The patch this antibody Fv covers on CbiX, a cobalamin biosynthesis protein from Oceanospirillum, is a helix lying beside several strands and their loops. Polar and charged side chains mingle there with leucines and isoleucines. All structures and binding outcomes here are computer predictions, not measurements.

The target, possibly one domain of the protein: MQQQKKVLVLLAHGSRDPRWQEPFHQLTQQITESQNNPVYLAFMELCSPSLEEVVAQVDSQQYQQLEIIPLFFSAGRHLRHDVPQQIEELARKYPQLSIHLQGPIGLHPKMTQTLTELIQDM

The starting design: VH: EVQLVESGGGLVQPGGSLRLSCAASGYDFDISIINWVRQAPGKGLEWVGRIYTKSGFAQYSGKFKGRFTISADTSKNTAYLQMNSLRAEDTAVYYCARLGPYEFFPERVWGQGTLVTVSS VL: DIQMTQSPSSLSASVGDRVTITCRSSQSLLSVVGNNYLEWYQQKPGKAPKLLIYKASSLESGVPSRFSGSGSGTDFTLTISSLQPEDFATYYCFQIYSNVLTFGQGTKVEIK

The two are predicted to dock like this:
Amino acid sequence: MQQQKKVLVLLAHGSRDPRWQEPFHQLTQQITESQNNPVYLAFMELCSPSLEEVVAQVDSQQYQQLEIIPLFFSAGRHLRHDVPQQIEELARKYPQLSIHLQGPIGLHPKMTQTLTELIQDM
Amino acid sequence: EVQLVESGGGLVQPGGSLRLSCAASGYDFDISIINWVRQAPGKGLEWVGRIYTKSGFAQYSGKFKGRFTISADTSKNTAYLQMNSLRAEDTAVYYCARLGPYEFFPERVWGQGTLVTVSS
Amino acid sequence: DIQMTQSPSSLSASVGDRVTITCRSSQSLLSVVGNNYLEWYQQKPGKAPKLLIYKASSLESGVPSRFSGSGSGTDFTLTISSLQPEDFATYYCFQIYSNVLTFGQGTKVEIK
Repeated sequence: MQQQKKVLVLLAHGSRDPRWQEPFHQLTQQITESQNNPVYLAFMELCSPSLEEVVAQVDSQQYQQLEIIPLFFSAGRHLRHDVPQQIEELARKYPQLSIHLQGPIGLHPKMTQTLTELIQDM
Repeated sequence: EVQLVESGGGLVQPGGSLRLSCAASGYDFDISIINWVRQAPGKGLEWVGRIYTKSGFAQYSGKFKGRFTISADTSKNTAYLQMNSLRAEDTAVYYCARLGPYEFFPERVWGQGTLVTVSS
Repeated sequence: DIQMTQSPSSLSASVGDRVTITCRSSQSLLSVVGNNYLEWYQQKPGKAPKLLIYKASSLESGVPSRFSGSGSGTDFTLTISSLQPEDFATYYCFQIYSNVLTFGQGTKVEIK
């Protein structure tokens, strides 16, 4: 069976400070190099690109799946209110895309385990 | 506790219309997705559609060809299924349900169902 | 739309038997973080469906451990390790991966 093509979107809070942004650009590059799906970085606010701007660049005739990976430690107000709102708008505008909002990466069991191990070594 | 309660089912003639209600409680209705699922007597489960309750954006199974409309009223914490041009094959128990996504709404909730009978 | 095909459509088994039900999707249900967007429901006559398994293999709270789910991508299995009289029901697989959600056609389990 043929798997539909996917785009990955890393979603960060955002900052006007480029130094705040740079670690996320570096992470995006590293993830891009580790696998075959296209990877984009988007920000909730305060800097470009936004989630909408990233999705507008996706060729919906080539890609059918969009996976959003929030680079957050918990499901705060952004993930409970603002991101779902943006996804509703995107689903209306791009009905051919299946948009998947993943839970915050910080709550992933592997992330929790890694943080625990790092703190134990301090 | 999250609860969903359907109402509005009953007997209706072919060609008629009926509006079902799904009253929600125990969570923030403004940021939810409510699904409608039906089951004809002796048959399997069939997804009808869903609504993003804040925006009013709805998605449907293509089978219903625009005869059904899903809407929501956030001031009443209620979703609706408007059924028009009803046919005998629309006879079913209709459920409303919260079916995901897990990351935001981990609790699965189903209503008790409401029976719609389309018969002359 | 994603088609969901269950097998068998029905089965009869004795209390204590091991029962397996399969479900095949027309597209992969696997996310990039390793979640399979596949659920298993149990439904008894006159009642709403009850979630048994989510994310293909995670057991819902309060569901007996004799139920398990396995598989990934397009091929999934529900297993009942030792069938009990209360397990007489119809079982559905359900995908929540696409914008249009779909159930399998159901598998009726009869206990004799």

Numbering runs sequentially along each chain rather than following an antibody scheme. H: and L: mark the binder's heavy and light chains, and unprefixed residues belong to the target. At the start, CDR-H1 and CDR-H2 meet the helix, CDR-H3 reaches between helix and strands, and the light chain covers the strands and nearby loops. Each variant is built on the best so far, the working design, and compared with it.

The first variant pairs L:S28G with L:L30P in CDR-L1, and the predicted effect on binding is strongly unfavorable. L:Ser28 has no lasting contact, but the backbone of L:Leu30 hydrogen-bonds to Lys6. After the edits, the binder cannot be placed reliably. Proline lacks an amide hydrogen and restricts the backbone, while glycine loosens it, so either could disturb the loop.

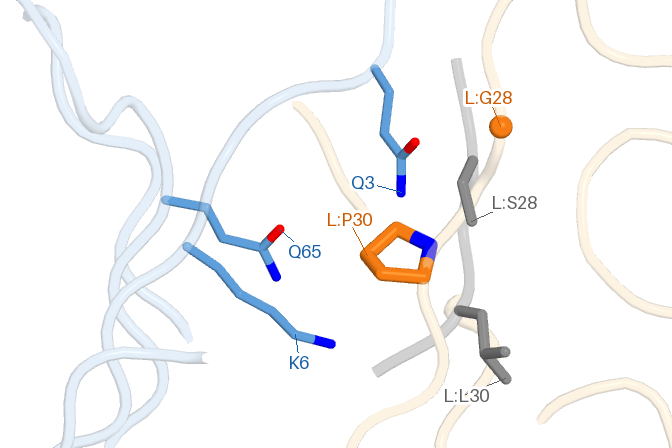
L:L30P and L:S28G near Gln3, Lys6 and Gln65, with old side chains gray, new ones orange and target residues blue. The close-ups each come from a single predicted structure, whose polar contacts are dashed; a bond that most other predictions lack is treated as absent in the text.

Together, L:V33S and L:Y97L are predicted to hinder binding severely. L:Val33 rests against Gln102, while L:Tyr97 in CDR-L3 lies against Gln65 and His100 and makes a backbone hydrogen bond to the latter. Both replacements offer less packing surface, which may be why no convincing complex emerges.

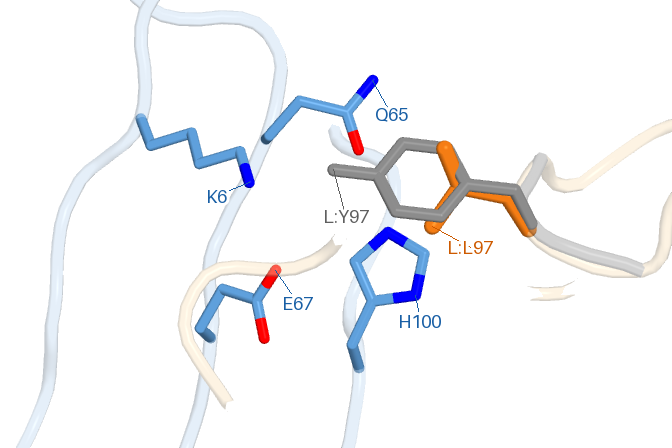
L:Y97L overlaid on the earlier design's pose, near Lys6, Gln65, Glu67 and His100.

With H:K54R and H:S55Q in CDR-H2, modelled binding is far worse than the working design's. H:Lys54 only grazes Gln85 and Glu88, and H:Ser55 hydrogen-bonds to Glu88. The variant's position is uncertain, but one possibility is that glutamine is too long to reproduce serine's close approach to the helix.

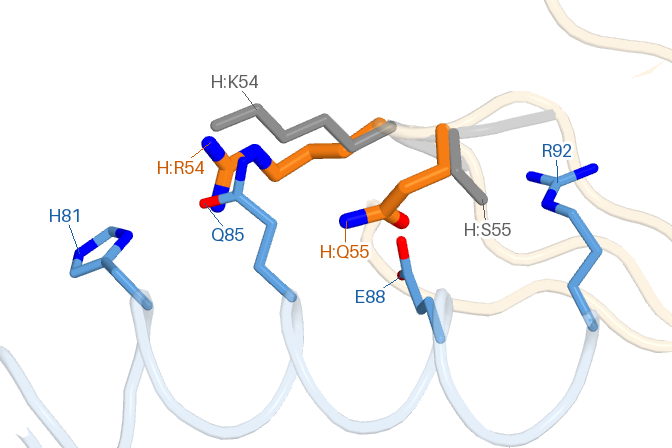
H:K54R and H:S55Q overlaid on the earlier design's pose, near His81, Gln85, Glu88 and Arg92.

The variant with H:Y52R and L:S98D is expected to bind more tightly than the working design. H:Tyr52 packs against Glu88, and the arginine keeps that contact while reaching Ala91 too. A positive charge plausibly suits the neighborhood of a glutamate. L:Asp98 only brushes Gln4, Gln65 and Ser98, where the serine brushed Ser98 alone, and L:Ser28 gains a backbone hydrogen bond to Gln3. The credit cannot be divided, and both edits carry forward.

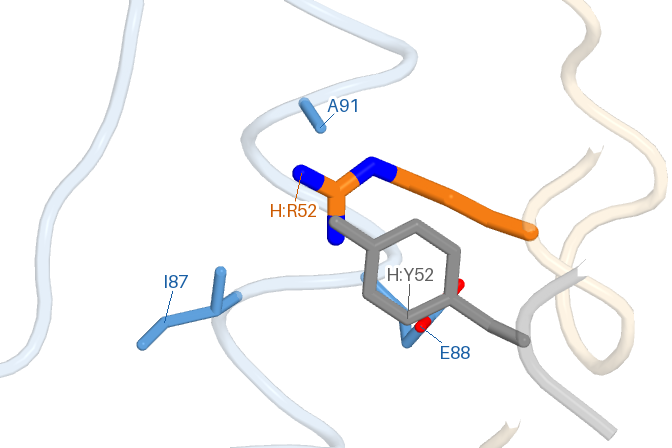
H:Y52R beside Ile87, Glu88 and Ala91.

If the binder acquires L:V32T and L:Y37I, the complex is predicted to be much less stable. L:Val32 sits against Leu8, Glu67 and Ile69, with a backbone hydrogen bond to Glu67, and L:Tyr37 hydrogen-bonds to Gln102. Threonine brings a hydroxyl to a partly greasy patch, and isoleucine has no polar group to offer Gln102. Either might explain why the binder finds no clear placement. The working design stays.

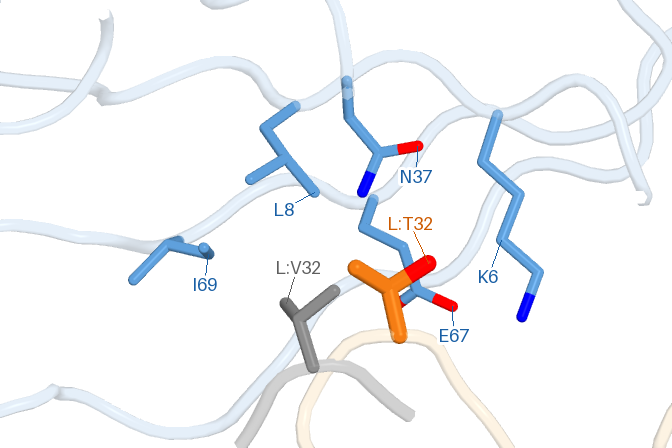
L:V32T among Lys6, Leu8, Asn37, Glu67 and Ile69.

Next come H:I31S and L:Y97H, which sharply lower predicted affinity. H:Ile31 in CDR-H1 leans on His81 and Gln85. L:Tyr97 by now hydrogen-bonds to Lys6 alongside its contacts with Gln65 and His100. The new contacts cannot be read reliably, but both side chains shrink, perhaps weakening the grip on helix and strands at once.

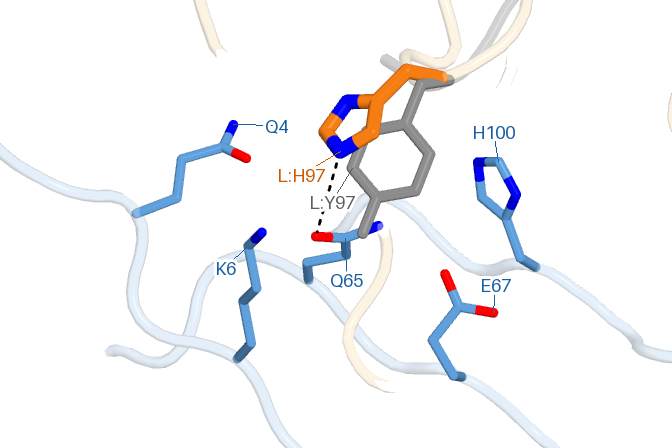
L:Y97H near Gln4, Lys6, Gln65, Glu67 and His100.

In CDR-H3, H:G100H and H:E103D have a favorable predicted effect. Neither glycine nor histidine at H:100 holds a lasting contact. H:Glu103 lies along Leu101, Gln102 and Gly103, whereas the shorter aspartate keeps Gln102 and forms a backbone-to-backbone hydrogen bond with Leu101. H:Pro101 also bonds to the Leu101 backbone and packs against His100, and H:Tyr102 picks up Ile87.

Some contacts go: H:Phe104 with Pro84, L:Gln27's packing with Gln4, and the bond from L:Ser28 to Gln3. The pair seems to reseat the loop against the strand, and both edits join the working design.

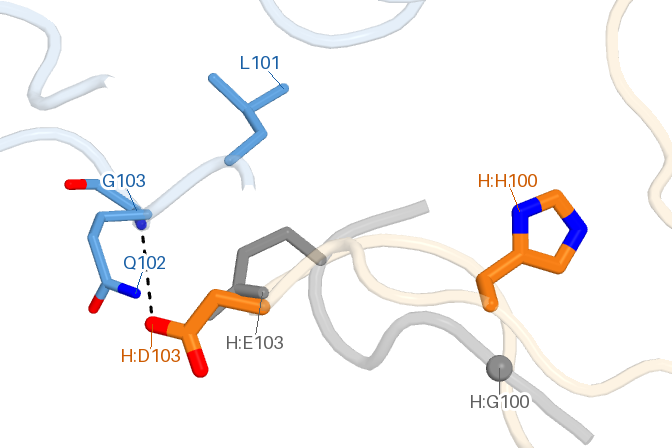
H:E103D and H:G100H near Leu101, Gln102 and Gly103.

For this binder, H:F57W with H:D103T is predicted to hinder binding greatly. H:Phe57 covers Ala91, Arg92 and Pro95, but the larger tryptophan keeps only the first two. H:Thr103 loses the aspartate's bond to Leu101 and has no persistent contact. H:Ile31, H:Arg52 and H:Pro101 each shed a contact too, and new packing by H:Phe104 on Pro104 and L:Val32 on Lys6 apparently fails to compensate.

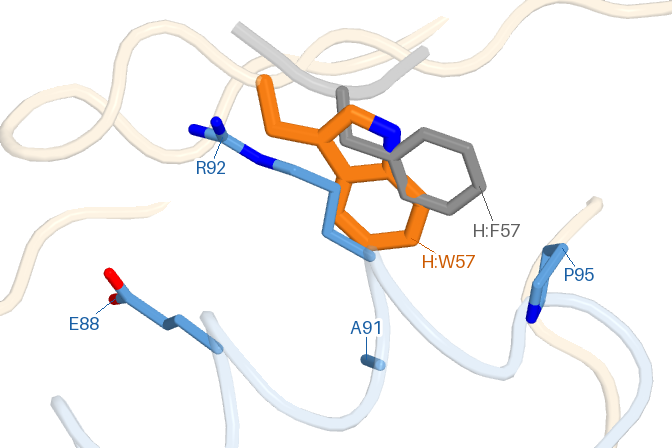
H:F57W beside Glu88, Ala91, Arg92 and Pro95.

Combining H:D30K and L:V33H leaves modelled binding well below the working design's, with no trustworthy arrangement of the complex. H:Asp30 only skims Gln85, so its contacts say little about the charge reversal. L:Val33 now nestles against Glu67 and Ile69, a spot that may favor a compact nonpolar side chain over a polar ring.

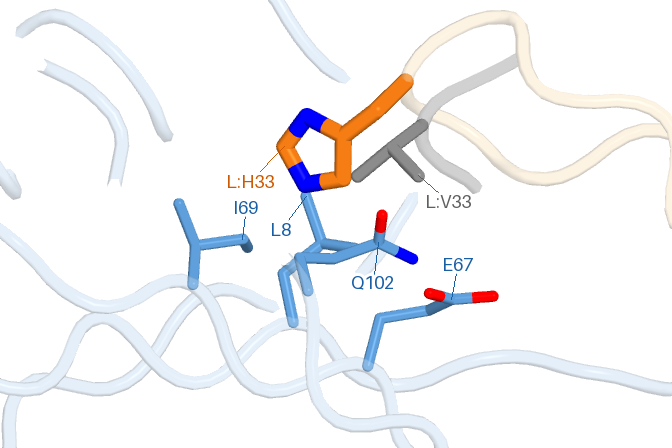
L:V33H near Leu8, Glu67, Ile69 and Gln102.

The variant carrying H:Y102F and L:Y37H is expected to bind far less tightly. H:Tyr102 packs against Ile87 and Leu101, which phenylalanine could in principle do too. L:Tyr37 hydrogen-bonds to Glu67 and Gln102 and lies against Glu67 and His100. Histidine may be too short to bridge them, though the binder's uncertain placement leaves the blame open.

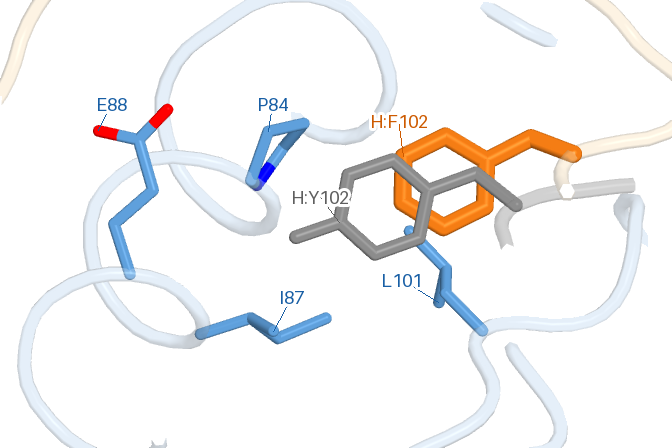
H:Y102F among Pro84, Ile87, Glu88 and Leu101.

Given H:S55R and L:N99S, the modelled complex becomes much less stable and has no settled geometry. H:Ser55 now touches Arg92, so an arginine could bring like charges together. L:Asn99 hydrogen-bonds to the backbone of Pro95 and Leu97 and rests on Ser98, and the shorter serine may not reach as far.

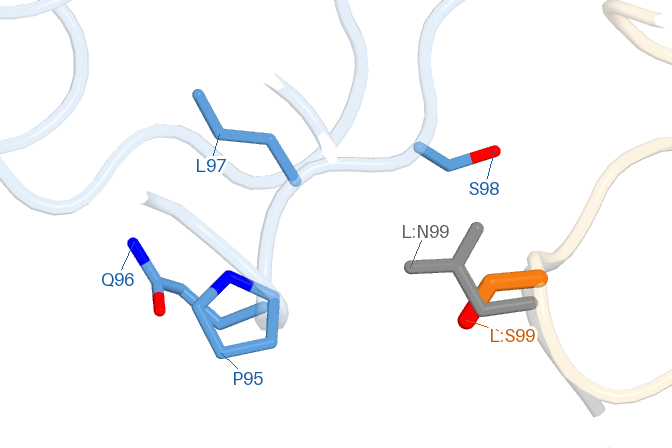
L:N99S overlaid on the earlier design's pose, near Pro95, Gln96, Leu97 and Ser98.

Then come H:K54H and L:I96V, which raise predicted affinity. Where H:Lys54 grazes Gln85 and Glu88, histidine packs against both and adds a backbone hydrogen bond to Glu88. Neighboring H:Ser55 gains packing and a backbone bond with Glu88 as well, and L:Val32 picks up Lys6.

Meanwhile, L:Val96 only brushes His100, giving up the isoleucine's backbone bond. H:Pro101 loses its hold on His100 and Leu101, and H:Ile31 leaves Pro84. A closer fit of CDR-H2 to the helix may outweigh these losses, although neither edit is tested alone. Both carry forward.

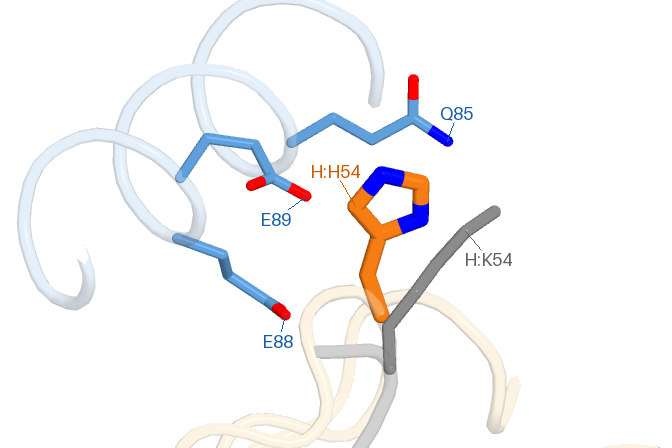
H:K54H beside Gln85, Glu88 and Glu89.

The predicted effect of H:F57E with L:V33T is heavily unfavorable, and the binder's position becomes unclear. Glutamate might look like a partner for Arg92, but it removes the ring that also covers Ala91 and Pro95. Threonine keeps the shape of L:Val33 while adding polarity beside Glu67 and Ile69. Losing nonpolar surface at either site could be the cost.

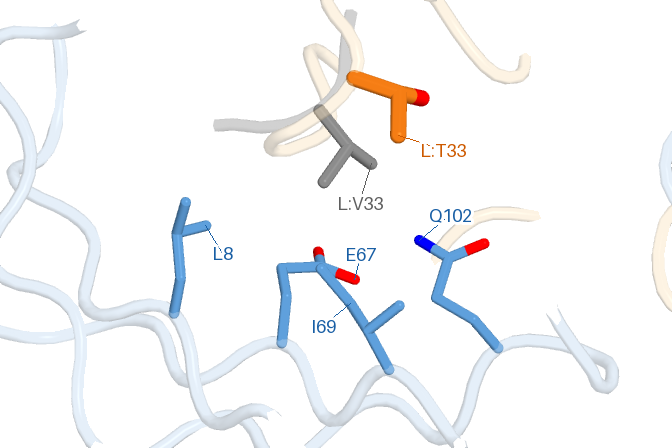
L:V33T near Leu8, Glu67, Ile69 and Gln102.

Pairing H:H54R with L:Y37H is predicted to hinder binding badly. The edits replace the ring against Gln85 and Glu88 and shorten the bridge between Glu67 and Gln102, and no dependable complex results. Each of these replacements has appeared in another losing pair, so both remain suspect.

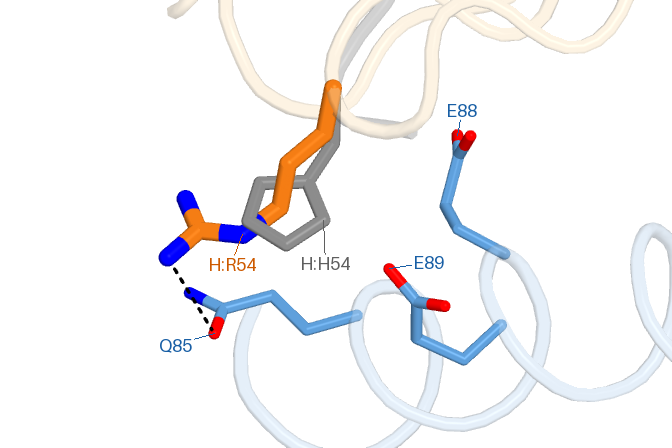
H:H54R beside Gln85, Glu88 and Glu89.

With H:H54N and H:F104Q, computed binding falls far short of the working design's. H:Phe104 spans Leu79, Leu101, Gln102 and Gly103, and a polar amide is probably poor company for two leucines. Asparagine may also cover Gln85 and Glu88 less well than H:His54 does. The variant is too poorly placed to check either idea.

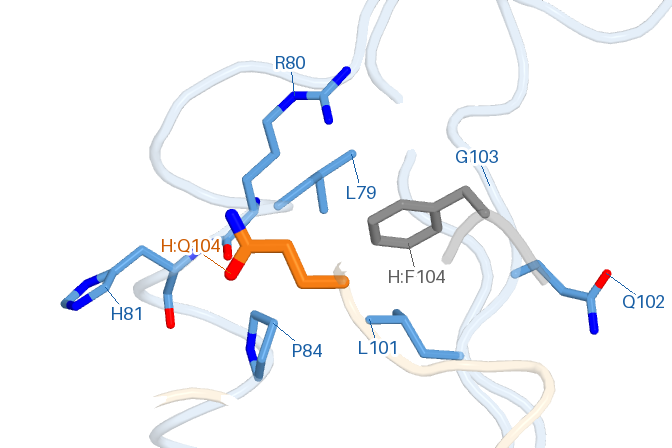
H:F104Q overlaid on the earlier design's pose, near Leu79, Arg80, His81, Pro84, Leu101, Gln102 and Gly103.

A variant with H:T53S and L:S31R is expected to bind much more weakly, with no clear way of sitting on the target. H:Thr53 has only glancing contact with Glu88, as does L:Ser31 with Lys6 and Glu67. Such light contacts do not explain the loss, though crowding by arginine or a change in loop shape might.

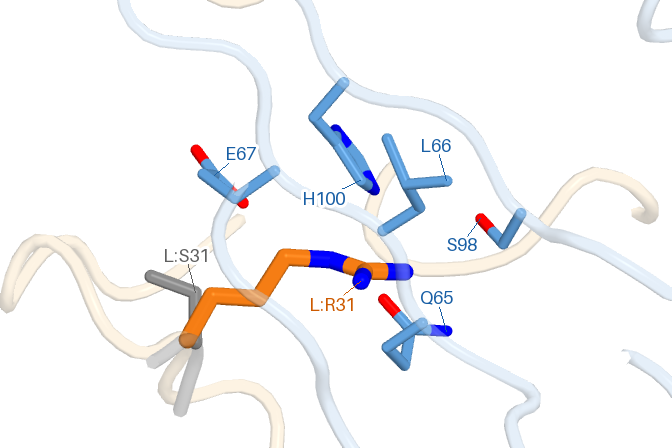
L:S31R overlaid on the earlier design's pose, near Gln65, Leu66, Glu67, Ser98 and His100.

If the binder takes on L:Y37F and L:Y97K, the predicted complex is far less stable and its arrangement unresolved. Phenylalanine keeps the ring of L:Tyr37 but lacks the hydroxyl for bonding to Glu67 and Gln102. L:Tyr97 packs against Gln65 and makes backbone hydrogen bonds to Gln65, Ser98 and His100. Lysine could make those bonds in principle, but the ring may help hold the loop in position.

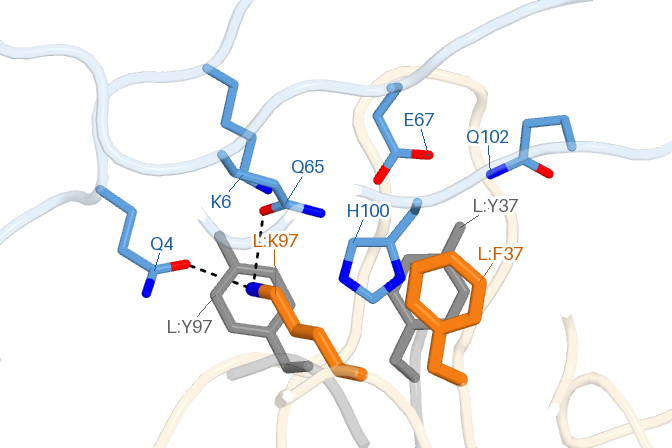
L:Y97K and L:Y37F near Gln4, Lys6, Gln65, Glu67, His100 and Gln102.

The best design overall carries H:Y52R, H:K54H, H:G100H, H:E103D, L:I96V and L:S98D. It is predicted to bind far better than the start, with moderate confidence in the modelled interface.

The final design: VH: EVQLVESGGGLVQPGGSLRLSCAASGYDFDISIINWVRQAPGKGLEWVGRIRTHSGFAQYSGKFKGRFTISADTSKNTAYLQMNSLRAEDTAVYYCARLHPYDFFPERVWGQGTLVTVSS VL: DIQMTQSPSSLSASVGDRVTITCRSSQSLLSVVGNNYLEWYQQKPGKAPKLLIYKASSLESGVPSRFSGSGSGTDFTLTISSLQPEDFATYYCFQVYDNVLTFGQGTKVEIK

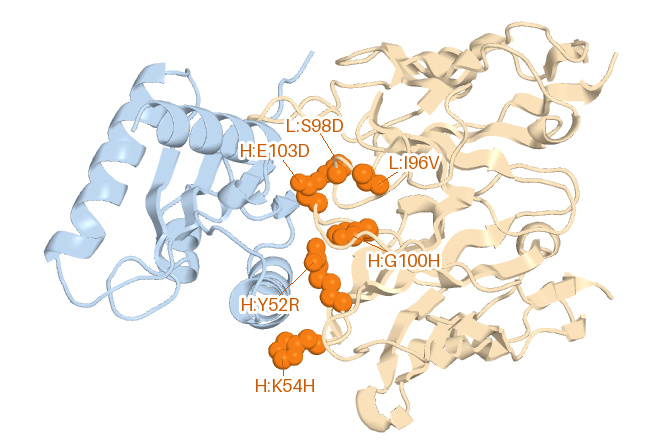
The whole final complex, with the target pale blue, the binder pale orange and side chains that differ from the start as orange spheres.

The predictions favor a binder that holds both helix and strands, though every edit came in a pair, so preferences at single positions are inferences. On the helix, they favor H:Arg52, the compact ring of H:His54 and small H:Ser55 gathered around Glu88. These are flanked by nonpolar H:Ile31 against His81 and Gln85, and H:Phe57 over Ala91, Arg92 and Pro95. In CDR-H3, they favor aromatic H:Tyr102 and H:Phe104 against Ile87, Leu79 and Leu101, with short H:Asp103 bonding to the backbone of Leu101 and Gly103.

On the strands, they favor small nonpolar L:Val32 and L:Val33 by Leu8, Glu67 and Ile69, with L:Leu30's backbone free to bond to Lys6. Among the polar contacts, L:Tyr37 bridges Glu67 and Gln102, L:Tyr97 lies along Gln65 and His100, and L:Asn99's amide reaches the backbone of Pro95 and Leu97. The changes to avoid, by these predictions, are polar replacements at the nonpolar contacts, long side chains at H:55, proline at L:30, and the loss of either of those light-chain tyrosines.